User: The target is a bacterial SDR family oxidoreductase.

Target sequence: MDLGLKGKVAVVTGGTAGIGLATAQAFIDEGAYVAVCGRHLDLLKTALKQLGNNAFGCQTDMTNENEVYGFARQVNDHFGHIDIWVNNVGASFARKDTWYTGKEIDAHYAVNFKSVVMGSQAAIPYLEKQGGVIINVSSLAARCATSGRATLYGPMKAAVVNYTNTLAGEVAAKGIRVLCIMPGFTLTPLVAQTIAPEELNKQVKSCLLRRPAQPEEIAGPIVFLASQQAAYMDAATIEVSGGRNVTLNPGYSYND

Starting nanobody, numbered sequentially along the chain: QVQLQESGGGLVQAGGSLRLSCTASGRTESLKIMGWFRQAPGKDREFVAAIYLKFGRADNAGSVKGRFTISRDNAKNTVYLQMNSLKPEDTAVYYCAANDVNLGFRERYYDYWGQGTQVTVSS

Here is the predicted structure of the unmutated complex.
Amino acid sequence: MDLGLKGKVAVVTGGTAGIGLATAQAFIDEGAYVAVCGRHLDLLKTALKQLGNNAFGCQTDMTNENEVYGFARQVNDHFGHIDIWVNNVGASFARKDTWYTGKEIDAHYAVNFKSVVMGSQAAIPYLEKQGGVIINVSSLAARCATSGRATLYGPMKAAVVNYTNTLAGEVAAKGIRVLCIMPGFTLTPLVAQTIAPEELNKQVKSCLLRRPAQPEEIAGPIVFLASQQAAYMDAATIEVSGGRNVTLNPGYSYND
Amino acid sequence: QVQLQESGGGLVQAGGSLRLSCTASGRTESLKIMGWFRQAPGKDREFVAAIYLKFGRADNAGSVKGRFTISRDNAKNTVYLQMNSLKPEDTAVYYCAANDVNLGFRERYYDYWGQGTQVTVSS
Repeated sequence: MDLGLKGKVAVVTGGTAGIGLATAQAFIDEGAYVAVCGRHLDLLKTALKQLGNNAFGCQTDMTNENEVYGFARQVNDHFGHIDIWVNNVGASFARKDTWYTGKEIDAHYAVNFKSVVMGSQAAIPYLEKQGGVIINVSSLAARCATSGRATLYGPMKAAVVNYTNTLAGEVAAKGIRVLCIMPGFTLTPLVAQTIAPEELNKQVKSCLLRRPAQPEEIAGPIVFLASQQAAYMDAATIEVSGGRNVTLNPGYSYND
Repeated sequence: QVQLQESGGGLVQAGGSLRLSCTASGRTESLKIMGWFRQAPGKDREFVAAIYLKFGRADNAGSVKGRFTISRDNAKNTVYLQMNSLKPEDTAVYYCAANDVNLGFRERYYDYWGQGTQVTVSS
């Protein structure tokens, strides 16, 4: 299957680790050019060395409006066009024992929702020149609430799902598709380093596939959604969760 | 490991021209950007010009825009700085710099530095 991505320019925000880096690599493997960003210079340098000659990067805080617009401009200046924009920046904050302050609420909003809006708005002028696609990385947390975890993450990721559909309707005439992906439990290097074995075993039992996803298994669907093979997909949200928390009896076929 | 060797510095009268060269050796296939910085006595080192080796896009500091041109010869692992209409304030040690990622031209991004070559512009 030819995805038609050779020569396309794909931006992956926060593309220096985990799902973002795997997504950037998957675009490179399909013959695209890739731009990534991040706040941490060492991680950004490491990612760019892995991605090679067809990658470009900027040190960028995606919660800072001027830096986001500057990033998009630098990508366009470097490659001459932008065809694909993946809003991948986000963070799940640690569970708190106290209620949130206003500043903490603002921080959750900024990293998980404002970054998506700023990225999308910065991309639209470049995407509309020839048509393109925006892909927003939400989370299973948008659909599947979990008490005892960071309370604000799910609501912000649910806002991303709704924003995807609203924006899709606003930019359709510009030839821009807007899509959302909801990853489930993904074994990024950070998660692999920090998760206790008993917690890993507990979480995988809630997945019908009885394992976490690898970052590449989230990246593949993202790259497909960006491709010409997905040209009729718009305002769609795709769950990539290994069937996590979709049935009340997930152990049935395993005789649990 | 990359080593950078500058050449072409010297003494020139104001209004004159000079061409600097910087040749990279070692693991040069990893290099993505090469450029020039300069440092006058008692002043901080400042950006002069840089170029993306694959894509050829270049940028110059405002103070040398229109007078200096950076170019590359990838077959020779060499970049050049053509300096025209030289002024006494261009007097400095000129350093070649390189890095192995496409990050832009900020000084802190460069991992490899040459020893420098003196350019002196007499009035």

Reply: Every structure here, and every gain, loss or tie in binding, is a computational estimate rather than a measurement.

User: The first trial is N102→W in the binder's CDR3. N102 hydrogen-bonds to the backbone of target N53 and A55, rests against F56 and pairs backbone to backbone with G57. Keep or toss?

Reply: Toss; predicted binding is far worse. The variant has no reliable placement on the target, so its contacts cannot be read. Tryptophan probably cannot reproduce the small amide's bonds to the target backbone, and may be too bulky.

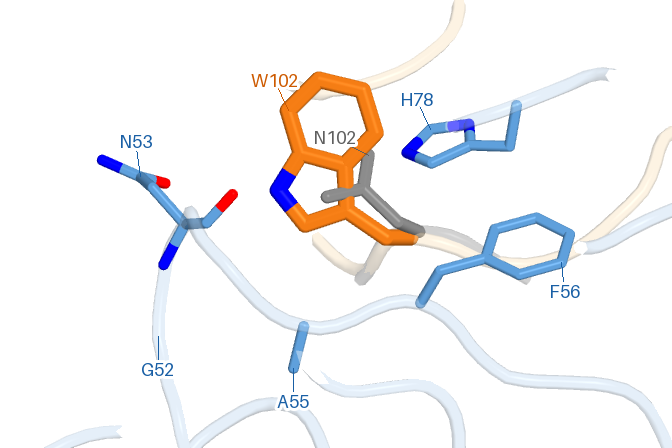
N102→W near target N53, A55 and F56, with the old side chain gray, the new one orange and target residues blue. Here and below, any dashes link polar atoms that lie close in one sampled model; some don't hold up in repeat predictions, and the text doesn't count them.

User: CDR3's L103 nestles against target L44, K45 and L48 in a helix and G57 in a strand. Summarise the consequence of L103→K.

Reply: Greatly reduced binding is predicted, again without a trustworthy bound arrangement. Leucine suits this largely hydrophobic spot, whereas lysine would likely bury a positive charge beside the target's K45.

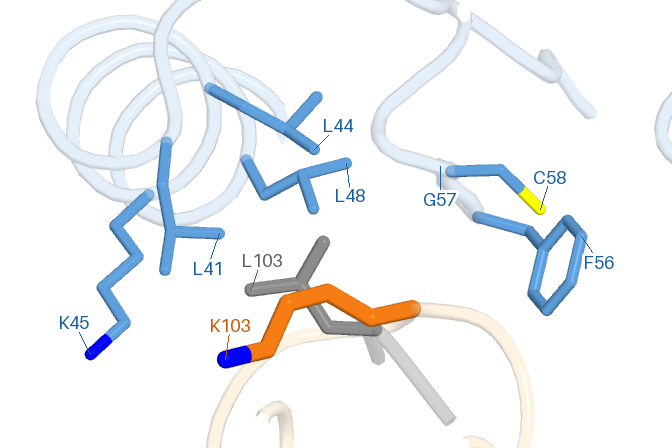
L103→K among target L44, K45, L48 and G57.

User: In CDR2, F55 lies against target Y33, H78 and F79. Could F55→M give a tighter hold?

Reply: No, the modelled hold stays similar, so the baseline stands. Methionine touches only H78, and binder K54 loses its hydrogen bond to target N54. The aromatic cluster apparently contributes little.

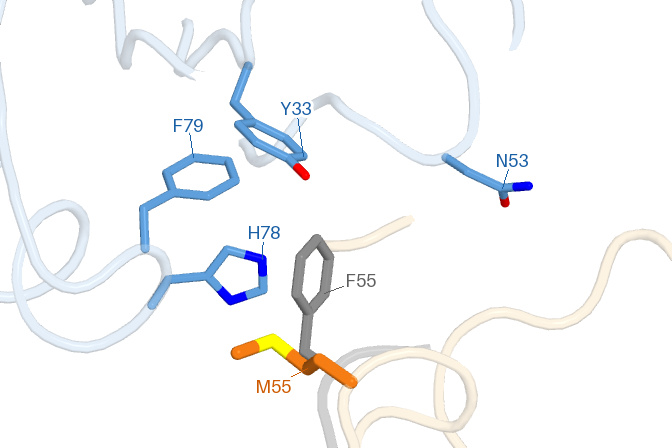
F55→M beside target Y33, H78 and F79.

User: K32 in CDR1 touches and hydrogen-bonds to N53 in a target loop. Classify the effect of K32→R on binding.

Reply: Increased, by prediction, and R32 enters the baseline. Arginine keeps the same contacts, while binder N102 gains a further hydrogen bond to N53. The broader guanidinium group may help position N53 for its other partner.

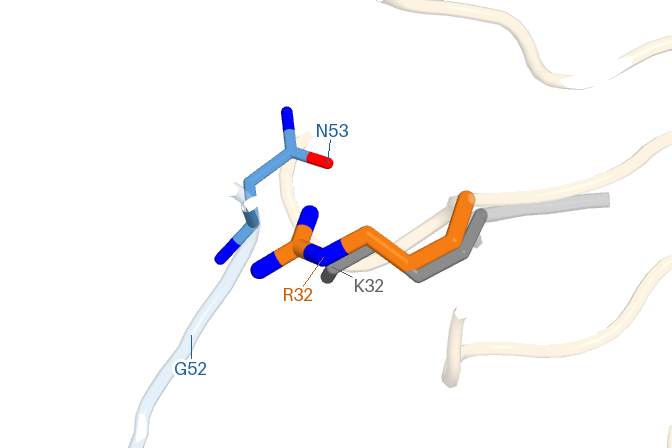
K32→R next to target G52 and N53.

User: With R32 now bonded to and leaning on target N53, is R32→T worth synthesizing for tighter binding?

Reply: No, it is predicted to bind worse, so R32 stays. Threonine only grazes N53 and loses the hydrogen bond. It is polar, but probably too short to span the gap.

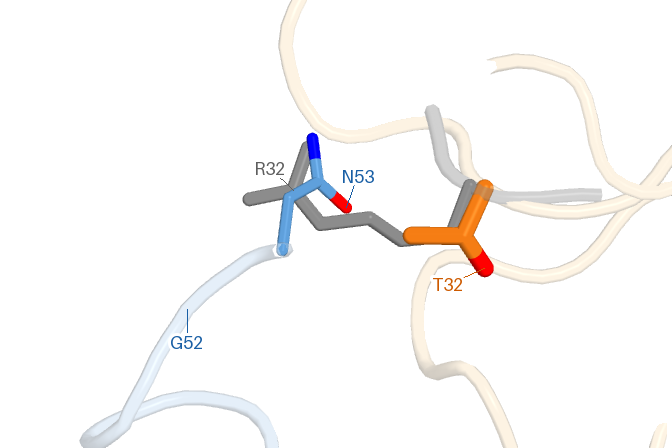
R32→T next to target G52 and N53.

User: The next trial combines Y52→F in CDR2 with L103→Y. In this baseline, Y52 touches target H78, and L103 touches L41, L44, K45, L48 and G57. Does the pair disrupt association?

Reply: Yes, predicted association is severely disrupted, and neither change is kept. F52 contacts target F56 and H78, but Y103 merely brushes L48, F56 and G57, and binder R108 loses its hydrogen bond to target Q59. A tyrosine too large for leucine's niche is a plausible cause, though the trial does not separate the changes.

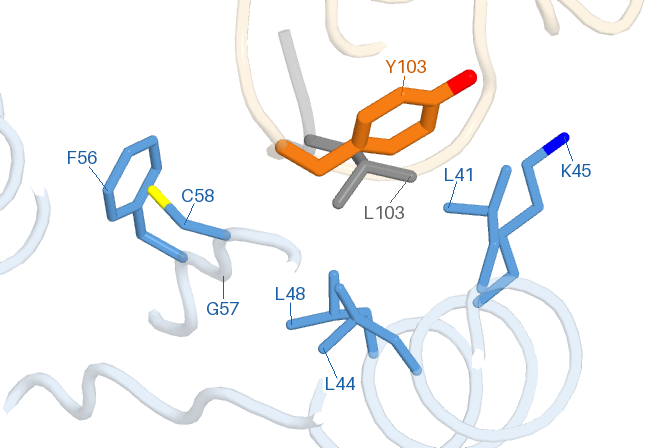
L103→Y amid target L44, K45, L48, F56 and G57.

User: G104 in CDR3 has no lasting contact with the target. G104→P: keep or toss?

Reply: Keep; computed binding improves, and P104 joins R32 in the baseline. The proline ring settles against F56 and C58 on the target strand. It adds nonpolar contact where glycine has no side chain, and may also stiffen the loop in a shape that fits.

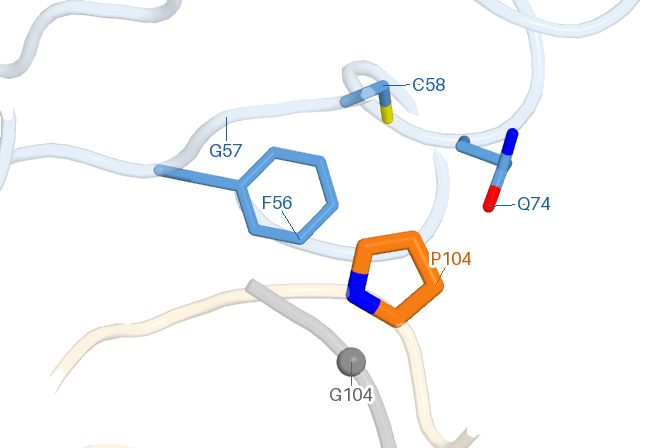
G104→P by target F56, G57 and C58.

User: Summarise the consequence of N99→M together with D100→E, both in CDR3. N99 makes no consistent target contact, and D100 forms a salt bridge with target K49.

Reply: Enhanced binding is predicted, and both changes pass into the baseline. M99 also stays off the target. E100 keeps the salt bridge and now lies against K49, while binder Y109 gains a backbone hydrogen bond to target K45. Glutamate's extra reach may suit the lysine, but methionine could be shaping the loop, so the credit belongs to the pair.

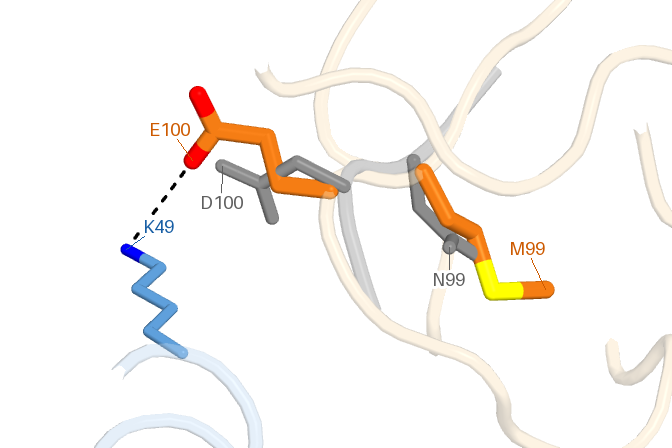
D100→E and N99→M, shown with target K49.

User: L103 still sits against target L44, K45, L48 and G57. Could L103→F tighten the hold?

Reply: No, the predicted hold is much looser, so leucine stays. Phenylalanine keeps those neighbours and adds L41, and binder P104 reaches target Q74, but Y109 loses its backbone bond to K45. The contacts hardly explain so large a drop. Perhaps the rigid ring fits this space poorly even while touching more of it.

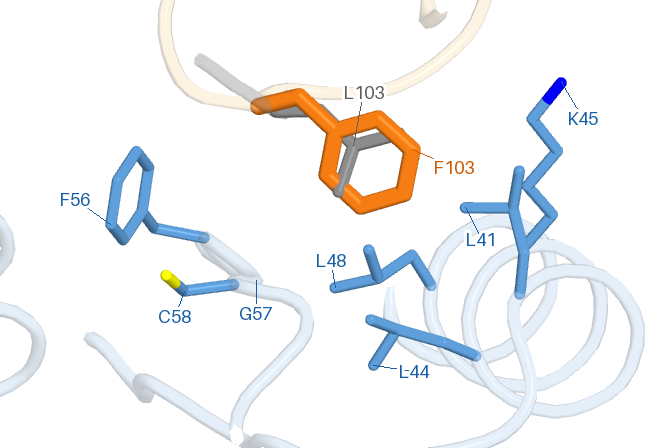
L103→F among target L41, L44, K45, L48 and G57.

User: Classify the effect of N102→M. N102 currently bonds to the backbone of target N53, A55 and G57, has its added bond to N53, and touches F56.

Reply: Sharply decreased, in the prediction, so it is dropped. Methionine retains the F56 contact and the backbone pairing with G57, but none of the bonds to N53 or A55. Binder R57 also stops resting on target H78. Nonpolar contact seems a poor substitute for the amide's hydrogen bonds.

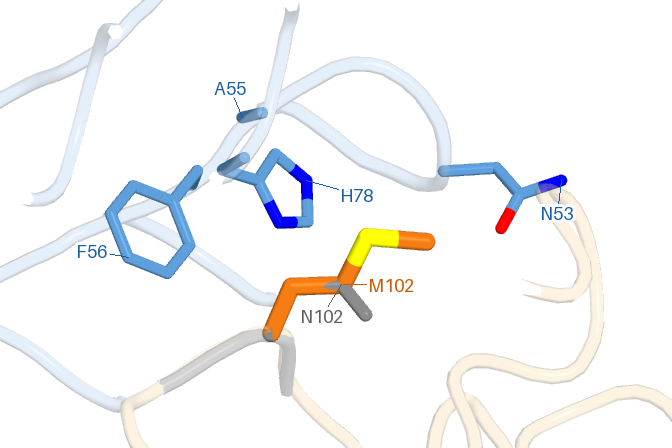
N102→M near target N53, A55, F56 and H78.

User: Is a variant with R32→K and E100→D worth making? In this baseline, R32 leans on target N53, and E100 touches and forms a salt bridge with K49.

Reply: No, it is expected to bind worse, so R32 and E100 remain. K32 touches and hydrogen-bonds to N53, but N102 loses its added bond to that residue. D100 keeps only the salt bridge. Both charges are preserved, which suggests that length and shape matter, though the loss cannot be divided between the changes.

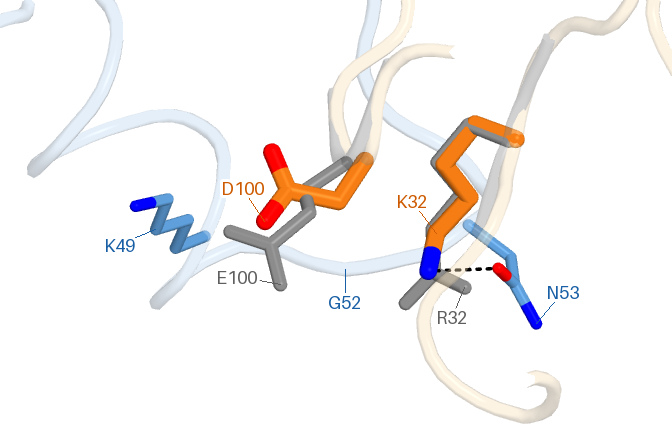
R32→K and E100→D with target K49, G52 and N53.

User: Binder R57 in CDR2 lies along target D77 and H78, hydrogen-bonding to the D77 backbone and to H78. R108 in CDR3 hydrogen-bonds to target Q59. Do R57→Y and R108→K together disrupt association?

Reply: Yes, modelled association is badly disrupted, and both are discarded. Y57 scarcely reaches D77 and K108 scarcely reaches Q59, although N102 picks up contact with H78. Both arginines' hydrogen bonds are gone, and either loss could be responsible.

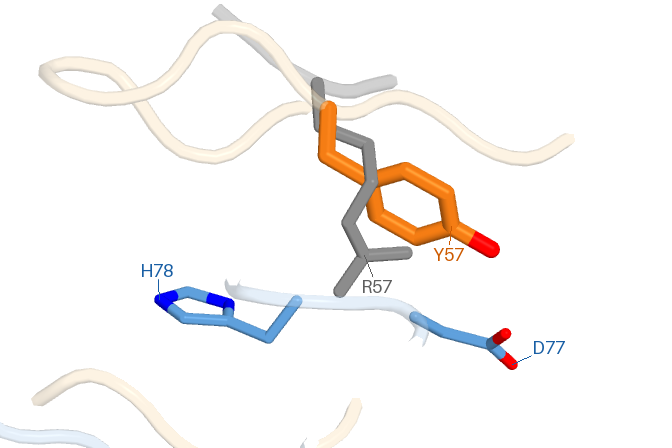
R57→Y beside target D77 and H78.

User: Now R57→W alone, replacing that same arginine bonded to target D77 and H78. Keep or toss?

Reply: Toss; predicted binding falls steeply. Tryptophan only skims D77, and N102 again touches H78. With R108 intact, this shows that replacing R57 can be enough for a large loss. An aromatic ring likely lacks the flexible reach, charge and hydrogen-bond donors that suit this part of the target helix.

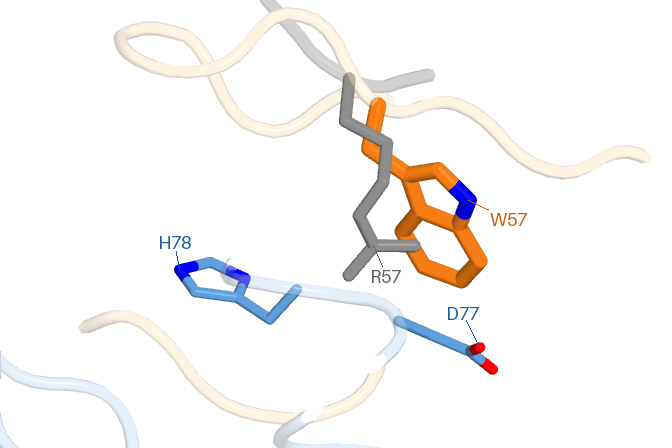
R57→W beside target D77 and H78.

User: Summarise the consequence of F55→A, which removes the ring that touches target Y33, H78 and F79.

Reply: Essentially unaltered binding is predicted, and the baseline keeps F55. Alanine has no persistent target contact, binder Y52 leaves target F56, and R57 loses its contact and backbone bond with D77. As with methionine, the ring looks dispensable. The tie also hints that R57 matters more for its hold on H78 than on D77.

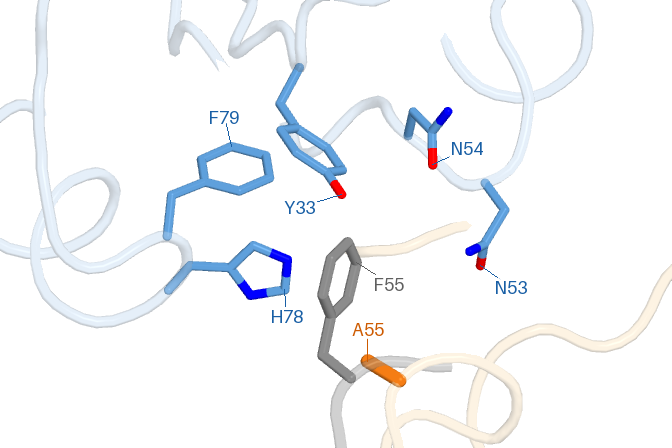
F55→A near target Y33, H78 and F79.

User: Could R32→T with N102→V give a tighter hold? R32 touches target N53, while N102 bonds to N53, A55 and G57 and rests against F56.

Reply: No, the computed hold is far looser, and neither is adopted. T32 hardly meets N53, and V102 keeps only the F56 contact and G57 pairing. In CDR2, Y52 gains a hydrogen bond to target H78 but leaves F56, K54 leaves N53, and F55 leaves H78. Threonine alone was harmful on an earlier baseline, and valine probably adds to the damage by lacking the amide.

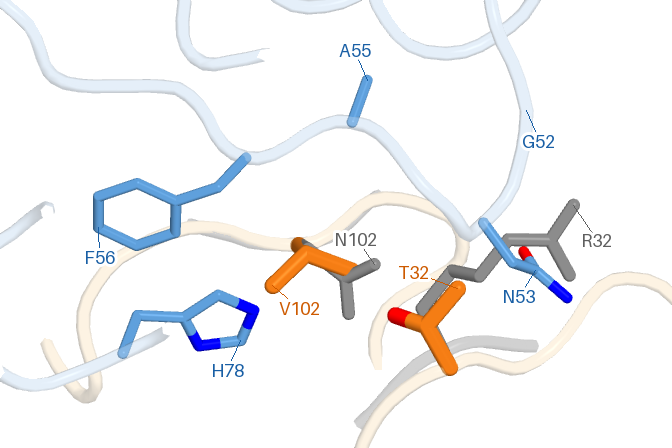
N102→V and R32→T around target N53, A55 and F56.

User: Classify the effect of N102→R, again replacing the asparagine that bonds to target N53, A55 and G57 and touches F56.

Reply: Decreased, according to the prediction, though less than with the other replacements here, and N102 stays. Arginine keeps the N53 backbone bond, F56 contact and G57 pairing, and it touches and hydrogen-bonds to H78. Binder R57 also gains a bond to the H78 backbone. However, the A55 bond and the added N53 bond vanish, Y52 leaves F56, and F55 leaves H78 and F79. Arginine's donors may partly stand in for the amide, while its length unsettles CDR2.

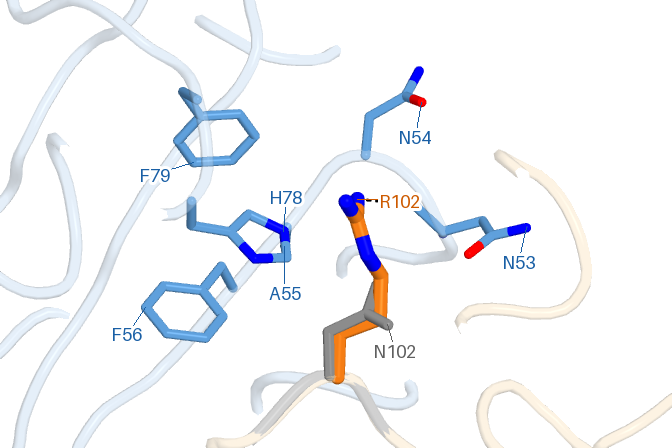
N102→R among target N53, A55, F56 and H78.

User: Which design comes out best overall?

Reply: The baseline carrying K32→R, N99→M, D100→E and G104→P. It is predicted to bind far better than the starting nanobody, with a confidently modelled interface.

Final sequence: QVQLQESGGGLVQAGGSLRLSCTASGRTESLRIMGWFRQAPGKDREFVAAIYLKFGRADNAGSVKGRFTISRDNAKNTVYLQMNSLKPEDTAVYYCAAMEVNLPFRERYYDYWGQGTQVTVSS

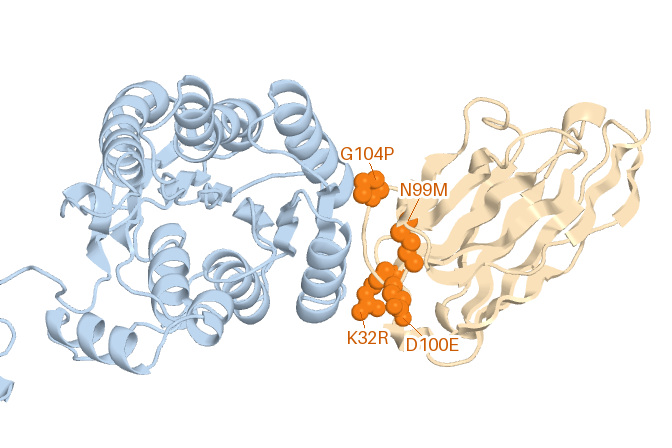
The whole final complex, with the target pale blue, the binder pale orange and side chains that differ from the start as orange spheres.

User: What does this target want from a binder?

Reply: The predictions favor a closely fitted CDR3. Asparagine at binder position 102 bonds to target N53 and A55 while its backbone pairs with G57. Leucine at 103 fills the space by L44, K45 and L48, and proline at 104 covers F56 and C58.

Around that core, they favor arginine at 57 against target D77 and H78, arginine at 32 beside N53, and glutamate at 100 facing K49, the last supported only in company with M99. Binder R108 and Y109 bond to target Q59, and D111 pairs with K45, but their individual importance is untested. Position 55 tolerates smaller nonpolar side chains.

The predictions argue against replacing N102, especially with a hydrophobic residue, and against lysine or aromatic rings at 103, aromatics at 57, and a short side chain at 32. Extra contacts do not by themselves mean better predicted binding when shape or hydrogen bonding suffers.